# Fitting a small helical binder to 3-isopropylmalate dehydratase

The surface our binder covers is built mostly from helices, with hydrophobic side chains lying among charged ones. It belongs to a bacterial 3-isopropylmalate dehydratase.

Here is the target sequence: MSISNTIVVDGKVWKFGDDINTDFMAPSFSKGMEWEQAKKTILHIHEGFTEGVAEGDVIVAGANFGCGSSRQQAPANLKMLGIGCVVAESFGRIFFRNAVAIALPVMACPGISEAFNEGDDLQLDFEKSLVKNVTQGTEMQGALMPEDLLKIVRAGGVMAVLKEEAAA

And here is the starting binder, 71 residues forming three helices: PTLEEVFEDIKEIFINQMEFMPGGVTEEEVKETLYESFSKLKKTLSLEELIEKTKRLRDKFIELMLILNRI

Computed backbone of the complex, before any changes:
Amino acid sequence: MSISNTIVVDGKVWKFGDDINTDFMAPSFSKGMEWEQAKKTILHIHEGFTEGVAEGDVIVAGANFGCGSSRQQAPANLKMLGIGCVVAESFGRIFFRNAVAIALPVMACPGISEAFNEGDDLQLDFEKSLVKNVTQGTEMQGALMPEDLLKIVRAGGVMAVLKEEAAA
Amino acid sequence: PTLEEVFEDIKEIFINQMEFMPGGVTEEEVKETLYESFSKLKKTLSLEELIEKTKRLRDKFIELMLILNRI
């Protein structure tokens, strides 16, 4: 029986810069590809990412992660790759909303880019917005998430909430 | 009203709320969730109970969209 409603993520950091737009996460040219081929296109600008990313790994990024046009597949692709969370200086508004809707943990944390190196171990207590750099032994406070958004992520996303409501 | 008429009204309500859908939730996912939910409920609920449950689902869906659109 699960007794935990806490979202804790622990994974190795893949580091990105500013303005990583949704086309890098869900390229138009990958539309219609089988997942095994399509996944190799995701965030390909980071050499080695698609070959090296493992279930539970995390992304640390700069400003405006997920900027650009609305791509509903962008956060879904990251979740399908096994990304446990994204912590960034800031997010595109639509990307952030879409990530919450499918329960991909996302957190704005000013200063995160300078606090982490590629390959560091990151631990996130999503409920408290507490980010730990396990490798360096430091911690920092990210932006708190309103309780109503936490409830959506905790439940597994919008569709999970609707399924729970249908069952009640 | 017949059960079929109730079901069509509910689908129309969900479809009319689609303009507020975040990119990760599709019309097809909403429709499939409705069908799955109603398939289970038809086995155990009266028509009146089913209508009331569906109004609750609609209200919950609208609530979630308002929460997400605050971002």

Every structure here is predicted, and every effect on binding is computed from those structures rather than measured. Each step makes several replacements in the best design so far, which we call the template.

## The third helix

We begin with L57P, I67A and N69F. The binder's Leu57 rests on target Glu165 and Ala166, its Ile67 lies against Asp148 and Leu149, and its Asn69 hydrogen-bonds to Arg97. The predicted outcome for engagement of the target is a large loss. No reliable arrangement of the complex emerges. Proline, which cannot donate a backbone hydrogen bond, may disrupt the helix, though the other replacements could contribute.

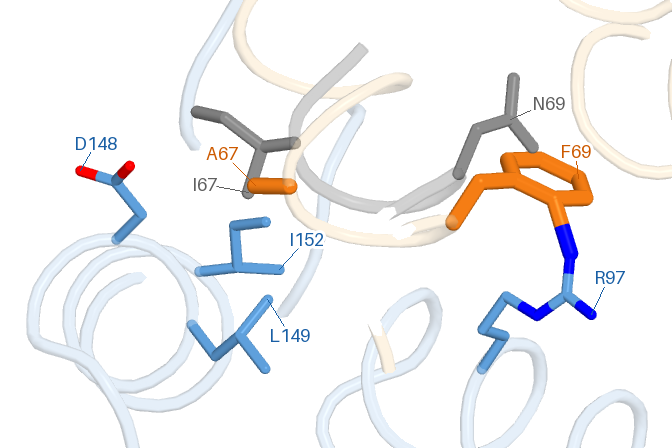
I67A and N69F beside target Arg97, Asp148 and Leu149, with old side chains gray, new ones orange and target residues blue. The close-ups each come from a single predicted structure, whose polar contacts are dashed; the text follows the consensus of the predictions, so the two can differ.

Next come L64F, N69Y and I71F. The binder's Leu64 sits among target Ile152, Val158, Val161 and Leu162, its Asn69 bonds to Arg97, and its Ile71, just past the helix, meets Phe96, Arg97 and Leu149. Versus the template, this variant is predicted to be the weaker binder. Its placement is uncertain, but the aromatic rings may be too bulky together.

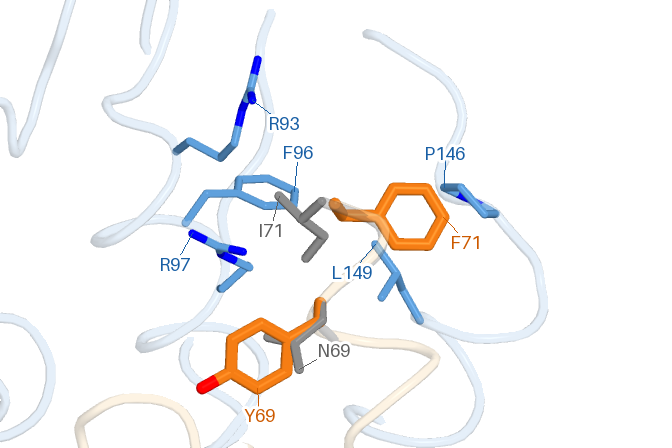
I71F and N69Y near target Arg93, Phe96, Arg97 and Leu149.

Now take K60E, F61L and L68E. The binder's Lys60 lies along target Val161, Leu162 and Glu165, its Phe61 touches Leu162, and its Leu68 nestles among Arg97, Val100, Ala101 and Ile152. By the model's reckoning, the variant binds far more weakly than the template, and it finds no dependable position. Plausibly, glutamate at 68 is costly to bury, while glutamate at 60 repels target Glu165.

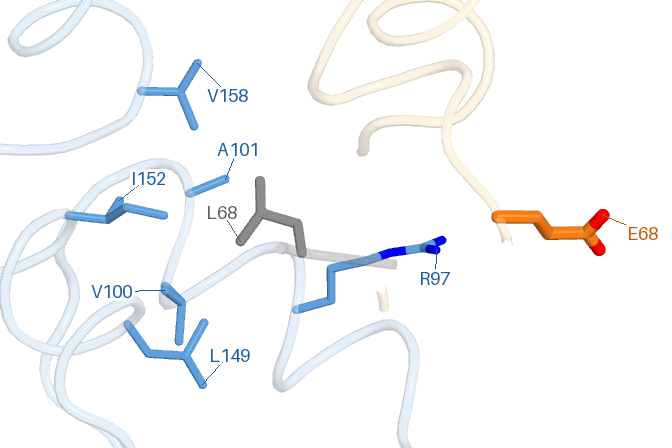
L68E, overlaid on the template's pose, among target Arg97, Val100, Ala101 and Ile152.

K60L, F61M and I67V revisit the lysine and phenylalanine beside target Leu162, along with the isoleucine on target Asp148 and Leu149. Predicted affinity is essentially unaltered, so the template stays. The binder's Leu60 and Val67 keep their predecessors' partners, while Met61 only grazes target Leu162. Its Ser37 now reaches target Ala166, and its Lys53 bonds to the Glu165 backbone. Lysine at 60 may serve largely through its hydrocarbon stem, which leucine can imitate.

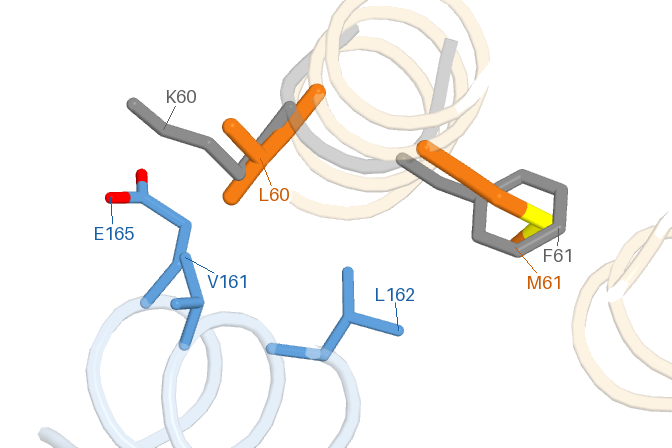
K60L and F61M against target Val161, Leu162 and Glu165.

## The turn after the first helix, and the third helix's face

This step combines G23P, E29D and L57I. The binder's Gly23 makes a backbone hydrogen bond to target Asn98, its Glu29 brushes Met159, and its Leu57 rests on Glu165 and Ala166. As a variant of the template, this is expected to be about equally effective, and it is set aside. Pro23 trades the hydrogen bond for packing against target Gln72 and Asn98, while Asp29 and Ile57 preserve the old contacts, as such similar side chains often do.

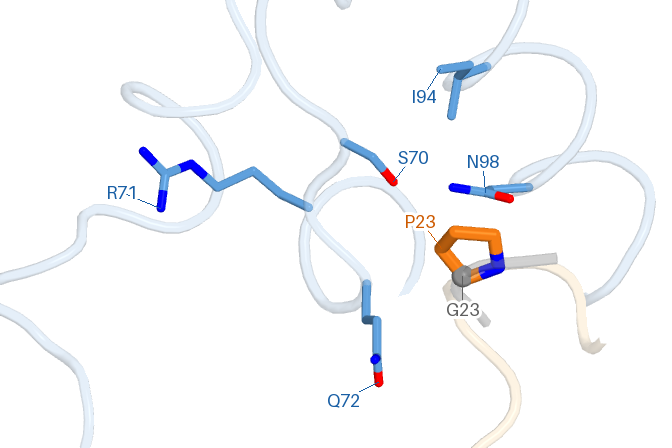
G23P beside target Gln72 and Asn98.

Consider K53M, L57P and K60E. The binder's Lys53 bonds to the backbone of target Ala168, while its Leu57 and Lys60 both lie against Glu165 and nearby residues. The computed result is a large loss of engagement, with no trustworthy structure to inspect. A proline within the helix and an acid facing target Glu165 are again suspects, though neither is tested alone.

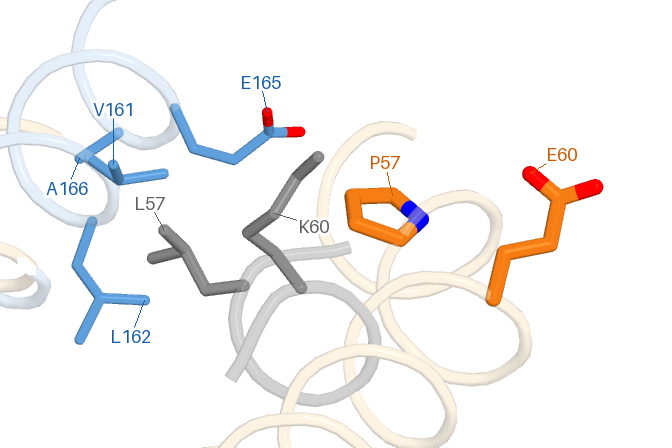
K60E and L57P, overlaid on the template's pose, near target Val161, Leu162, Glu165 and Ala166.

With G23L, K60I and L68S, we change the glycine bonded to target Asn98, the lysine along Val161, and the leucine set against Val100 and Ala101. Against the template, the variant is predicted to bind far more weakly, and its position is unresolved. Serine is probably too small and polar to fill the space that leucine leaves.

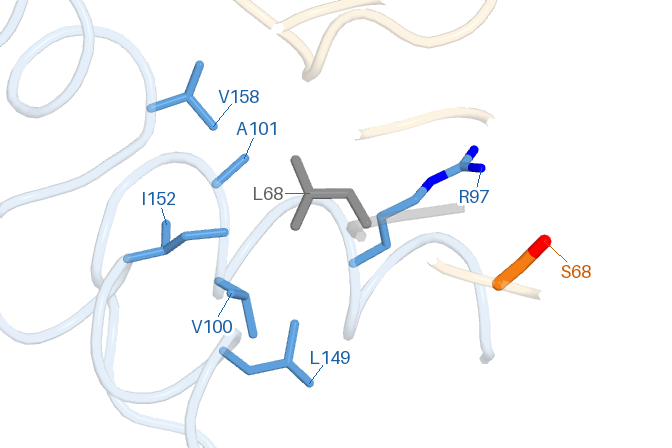
L68S, overlaid on the template's pose, among target Arg97, Val100, Ala101 and Ile152.

Next are G24W, N69E and I71M. The binder's Gly24 skims target Gln72 and Ile102, its Asn69 bonds to Arg97, and its Ile71 meets Phe96, Arg97 and Leu149. The model rates this variant about as good a binder as the template, which we keep. Trp24 reaches target Ala101 and Val158, and Met71 adds Val100, but Glu69 only brushes Arg93 and Arg97. The binder's Phe14 and Met21 also gain contacts, so extra packing may be offsetting the lost hydrogen bond.

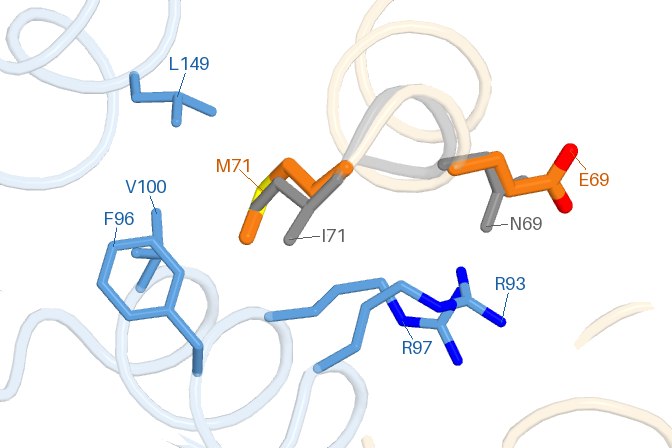
I71M and N69E near target Arg93, Phe96, Arg97, Val100 and Leu149.

G23P and L57I return, now with M65K. The old residues contact target Asn98, the Glu165–Ala166 pair and Val158, respectively. Modelled affinity is about unchanged, and the template stands. Pro23 and Ile57 stay against those partners and binder Lys53 picks up target Ala166, while Lys65 makes no lasting contact. The methionine's contact therefore seems dispensable in this setting.

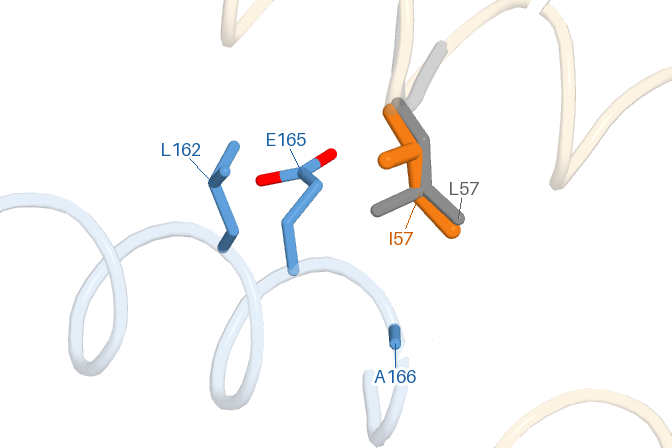
L57I beside target Leu162, Glu165 and Ala166.

Now we have G24S, S37W and L68Y. The binder's Gly24 lightly touches target Gln72 and Ile102, its Ser37 skims Ala166, and its Leu68 occupies the hollow by Val100 and Ile152. This version of the template is expected to be a weaker binder. It cannot be placed with confidence, but tyrosine may fit the hollow poorly, or tryptophan may crowd the edge of the site.

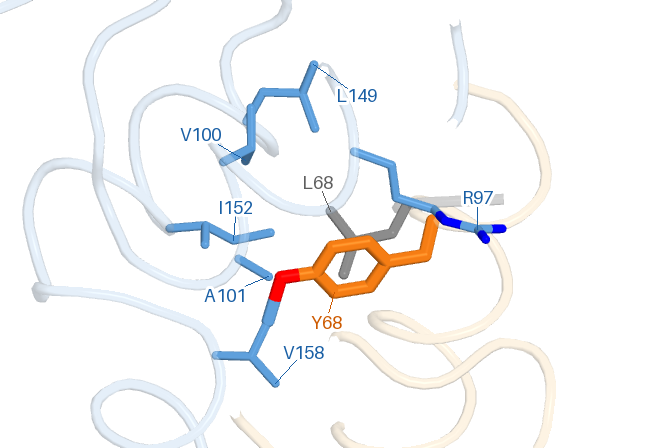
L68Y among target Arg97, Val100, Ala101 and Ile152.

L57R, L68W and R70Y replace the leucine on target Glu165 and Ala166, the leucine in that hollow, and an arginine salt-bridged to target Asp148. The predicted effect on engagement is a large loss. No settled complex appears. Tryptophan may overfill the hollow, and giving up the salt bridge could add to the cost.

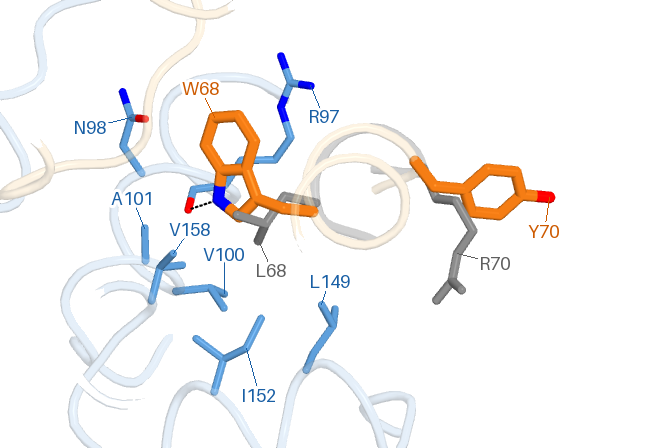
L68W and R70Y, with target Arg97, Val100, Ala101 and Leu149.

## Along the first helix

Turn to F7M, P22D and T33S. The binder's Phe7 has no stable contact with the target, its Pro22 rests on Ala101, and its Thr33 lies against Met159 and Lys163. Versus the template, this variant is predicted to be much the stronger binder, and it becomes our template with all three replacements.

The binder shifts on the surface. Met7 settles against target Leu162 and Lys163, while Asp22 hydrogen-bonds to target Ser70, touches Ile94 and forms a salt bridge with Arg97. Between them, the binder's Lys11, Phe14 and Met18 gain target Met159, Ala101 and Arg97, respectively. Ser33 has no steady partner, and the earlier hydrogen bonds from binder Lys53 and Asn69 disappear. A flexible hydrophobic side chain near one end and a polar anchor near the other plausibly seat the first helix, though we cannot divide the credit.

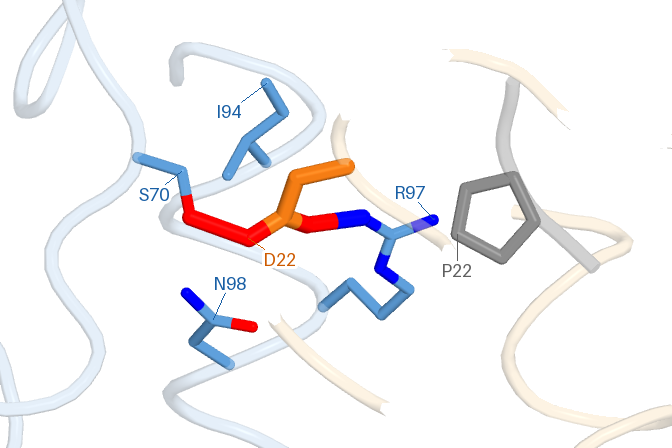
P22D, with the old binder overlaid on the new pose, near target Ser70, Ile94 and Arg97.

From here we try M7Q, K11Y and R56H. The binder's Met7 lies on target Leu162 and Lys163, its Lys11 on Met159, and its Arg56 holds Glu165 by a salt bridge and a hydrogen bond to the backbone. By the model's reckoning, binding is far weaker than the template's. The binder moves, leaving Gln7 and Tyr11 without steady contacts, and its Phe14 and Met18 lose packing too. His56 hydrogen-bonds to target Glu165 without the salt bridge. New contacts from binder Leu41 and Lys53 apparently cannot make up for a loosened first helix.

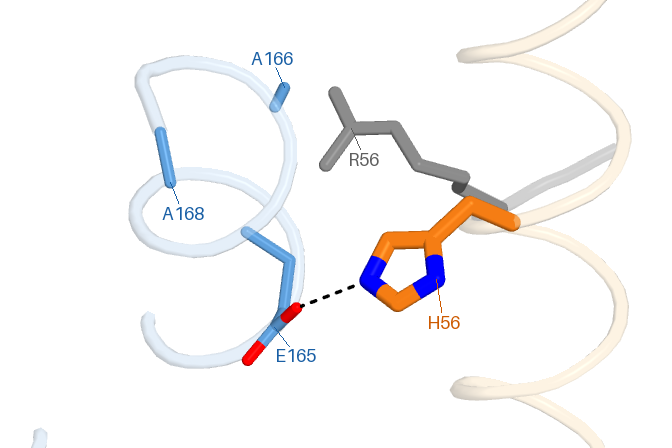
R56H beside target Glu165, Ala166 and Ala168.

The next step is K11E, E49K and F61M. The binder's Lys11 touches target Met159, its Phe61 touches Leu162, and its Glu49 has no regular partner on the target. Predicted affinity is improved, and all three replacements pass into the template.

Glu11 and Met61 keep the same partners, and Lys49 stays out of the interface. The binder's Met7 and Lys53 gain packing on target Ala166, while its Leu64 loses Leu162. These contacts do not clearly explain the gain. F61M appeared earlier in a neutral step, so we should not assume that it is responsible.

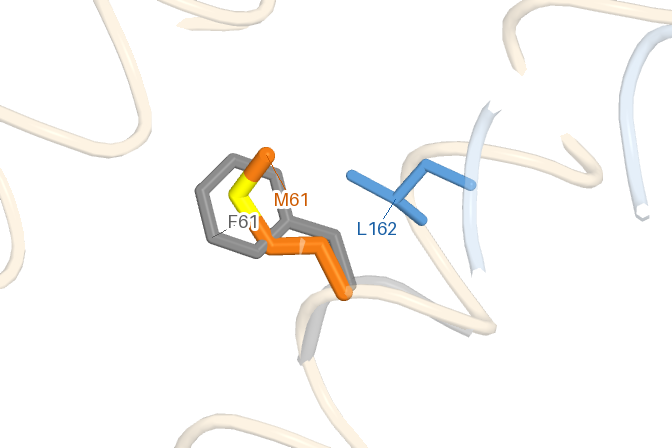
F61M against target Leu162.

## Where the first and third helices share the surface

Now consider F14E, D22N and L57Y. The binder's Phe14 covers target Ala101, Val158 and Met159, and its Leu57 meets Leu162, Glu165 and Ala166. Its Asp22 holds target Ser70 and Ile94, though without the Arg97 salt bridge in this template. The variant is expected to be a far weaker binder.

In the shifted complex, Glu14 has no steady contact, Asn22 only grazes target Ser70 and Asn98, and Tyr57 keeps Leu162 and Ala166. The binder's Met7 loses its packing, while its Val25, Phe38 and Lys53 find contacts. A charge facing hydrophobic surface, together with a weakened anchor at 22, may dislodge the first helix.

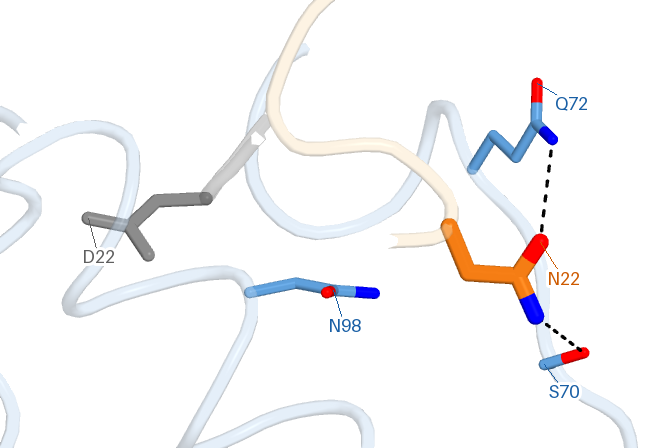
D22N, with the old binder overlaid on the new pose, near target Ser70, Gln72 and Asn98.

Take L3K, L68I and N69E. The binder's Leu3 touches target Ala166, its Asn69 skims Arg97, and its Leu68 fills the hollow while making a backbone hydrogen bond to Arg97. The modelled outcome is a large loss of engagement. The binder shifts, and Lys3 and Met7 let go, although Phe14 and Met18 gain partners. Ile68 reaches target Val158 but loses Val100 and the hydrogen bond. Glu69 gains a salt bridge to target Arg97, which seemingly cannot compensate for the disturbed packing.

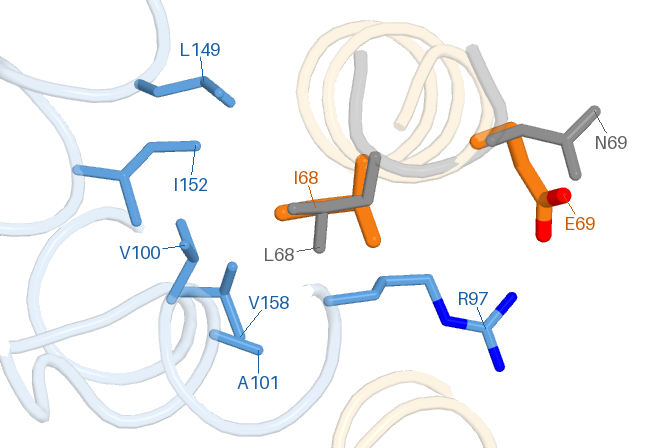
L68I and N69E near target Arg97, Val100, Ala101, Ile152 and Val158.

M7V, L57H and L68Q change the methionine on target Leu162, Lys163 and Ala166, the leucine on that same target helix, and the leucine in the hollow. Compared with the template, the variant is predicted to bind much more weakly. With no reliable placement, we can only infer that valine lacks methionine's reach and that the polar newcomers substitute poorly for leucine.

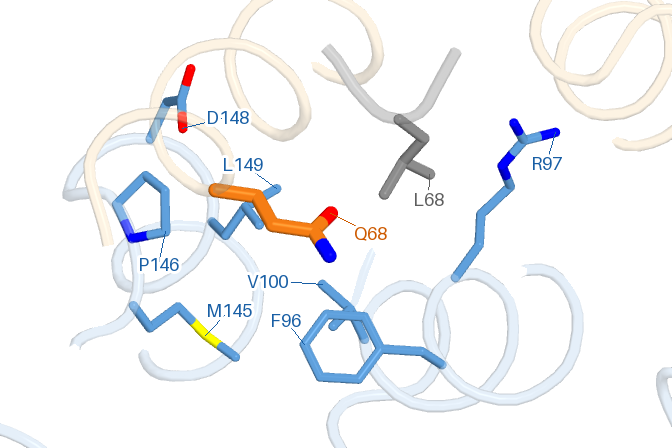
L68Q, overlaid on the template's pose, near target Phe96, Arg97, Val100 and Leu149.

Then come E11H, L64E and L68E. The binder's Glu11 rests on target Met159, its Leu64 on Ile152, Val158 and Val161, and its Leu68 in the adjoining hollow. The model judges this a far weaker binder than the template and gives it no convincing position. Glutamates a helical turn apart would probably repel each other and be expensive to bury on this hydrophobic patch.

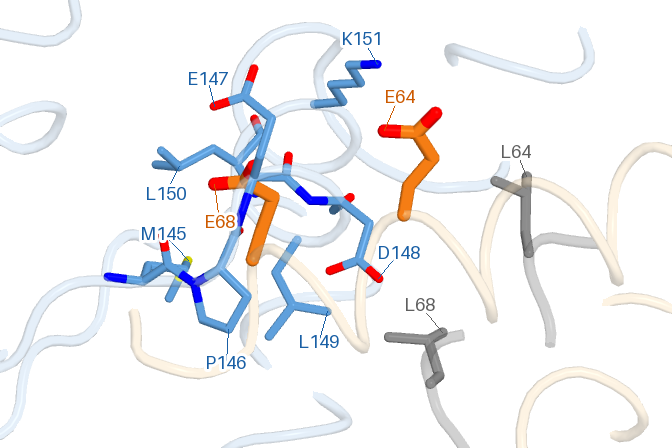
L68E and L64E, overlaid on the template's pose, with target residues Met145 through Lys151.

## The whole interface

The best design overall carries F7M, K11E, P22D, T33S, E49K and F61M, and it is predicted to bind far better than the start, with a confidently modelled interface.

Its sequence is: PTLEEVMEDIEEIFINQMEFMDGGVTEEEVKESLYESFSKLKKTLSLEKLIEKTKRLRDKMIELMLILNRI

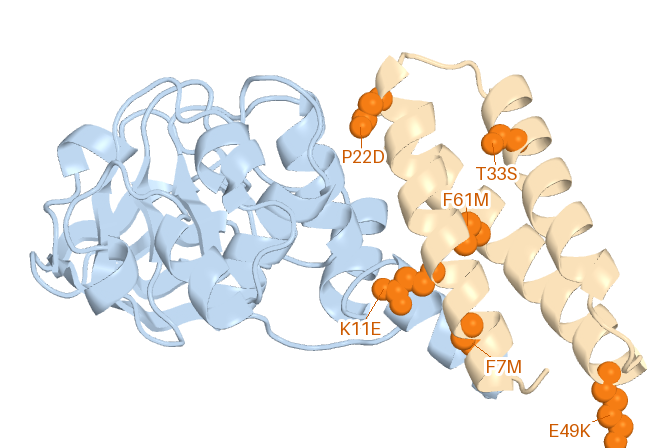
The whole final complex, with the target pale blue, the binder pale orange and side chains that differ from the start as orange spheres.

So what does this target want? The predictions favor a binder that lays both its first and third helices on the surface. On the third, they favor leucine at 68 against target Arg97, Val100, Ala101 and Ile152, and leucine at 64 against Ile152, Val158 and Val161. Every variant that changes either fares worse, even with isoleucine at 68, although other replacements always come along. Aliphatic side chains at binder positions 57 and 71, methionine at 61 and an arginine at 56 paired with target Glu165 complete that face. Positions 60, 65, 67 and 69 tolerate some change, at least in the starting design.

On the first helix, the predictions favor hydrophobic side chains at 3, 7, 14 and 18, notably Met7 on target Leu162, Lys163 and Ala166, and Phe14 on target Ala101, Val158 and Met159. An aspartate at binder position 22 supplies the hydrogen bond to target Ser70.

They argue against proline within the third helix, aromatic bulk at 64 or 68, and polar or charged replacements at 7, 14, 64 or 68. They also suggest that a new salt bridge is a poor trade for the hydrophobic packing that keeps both helices seated.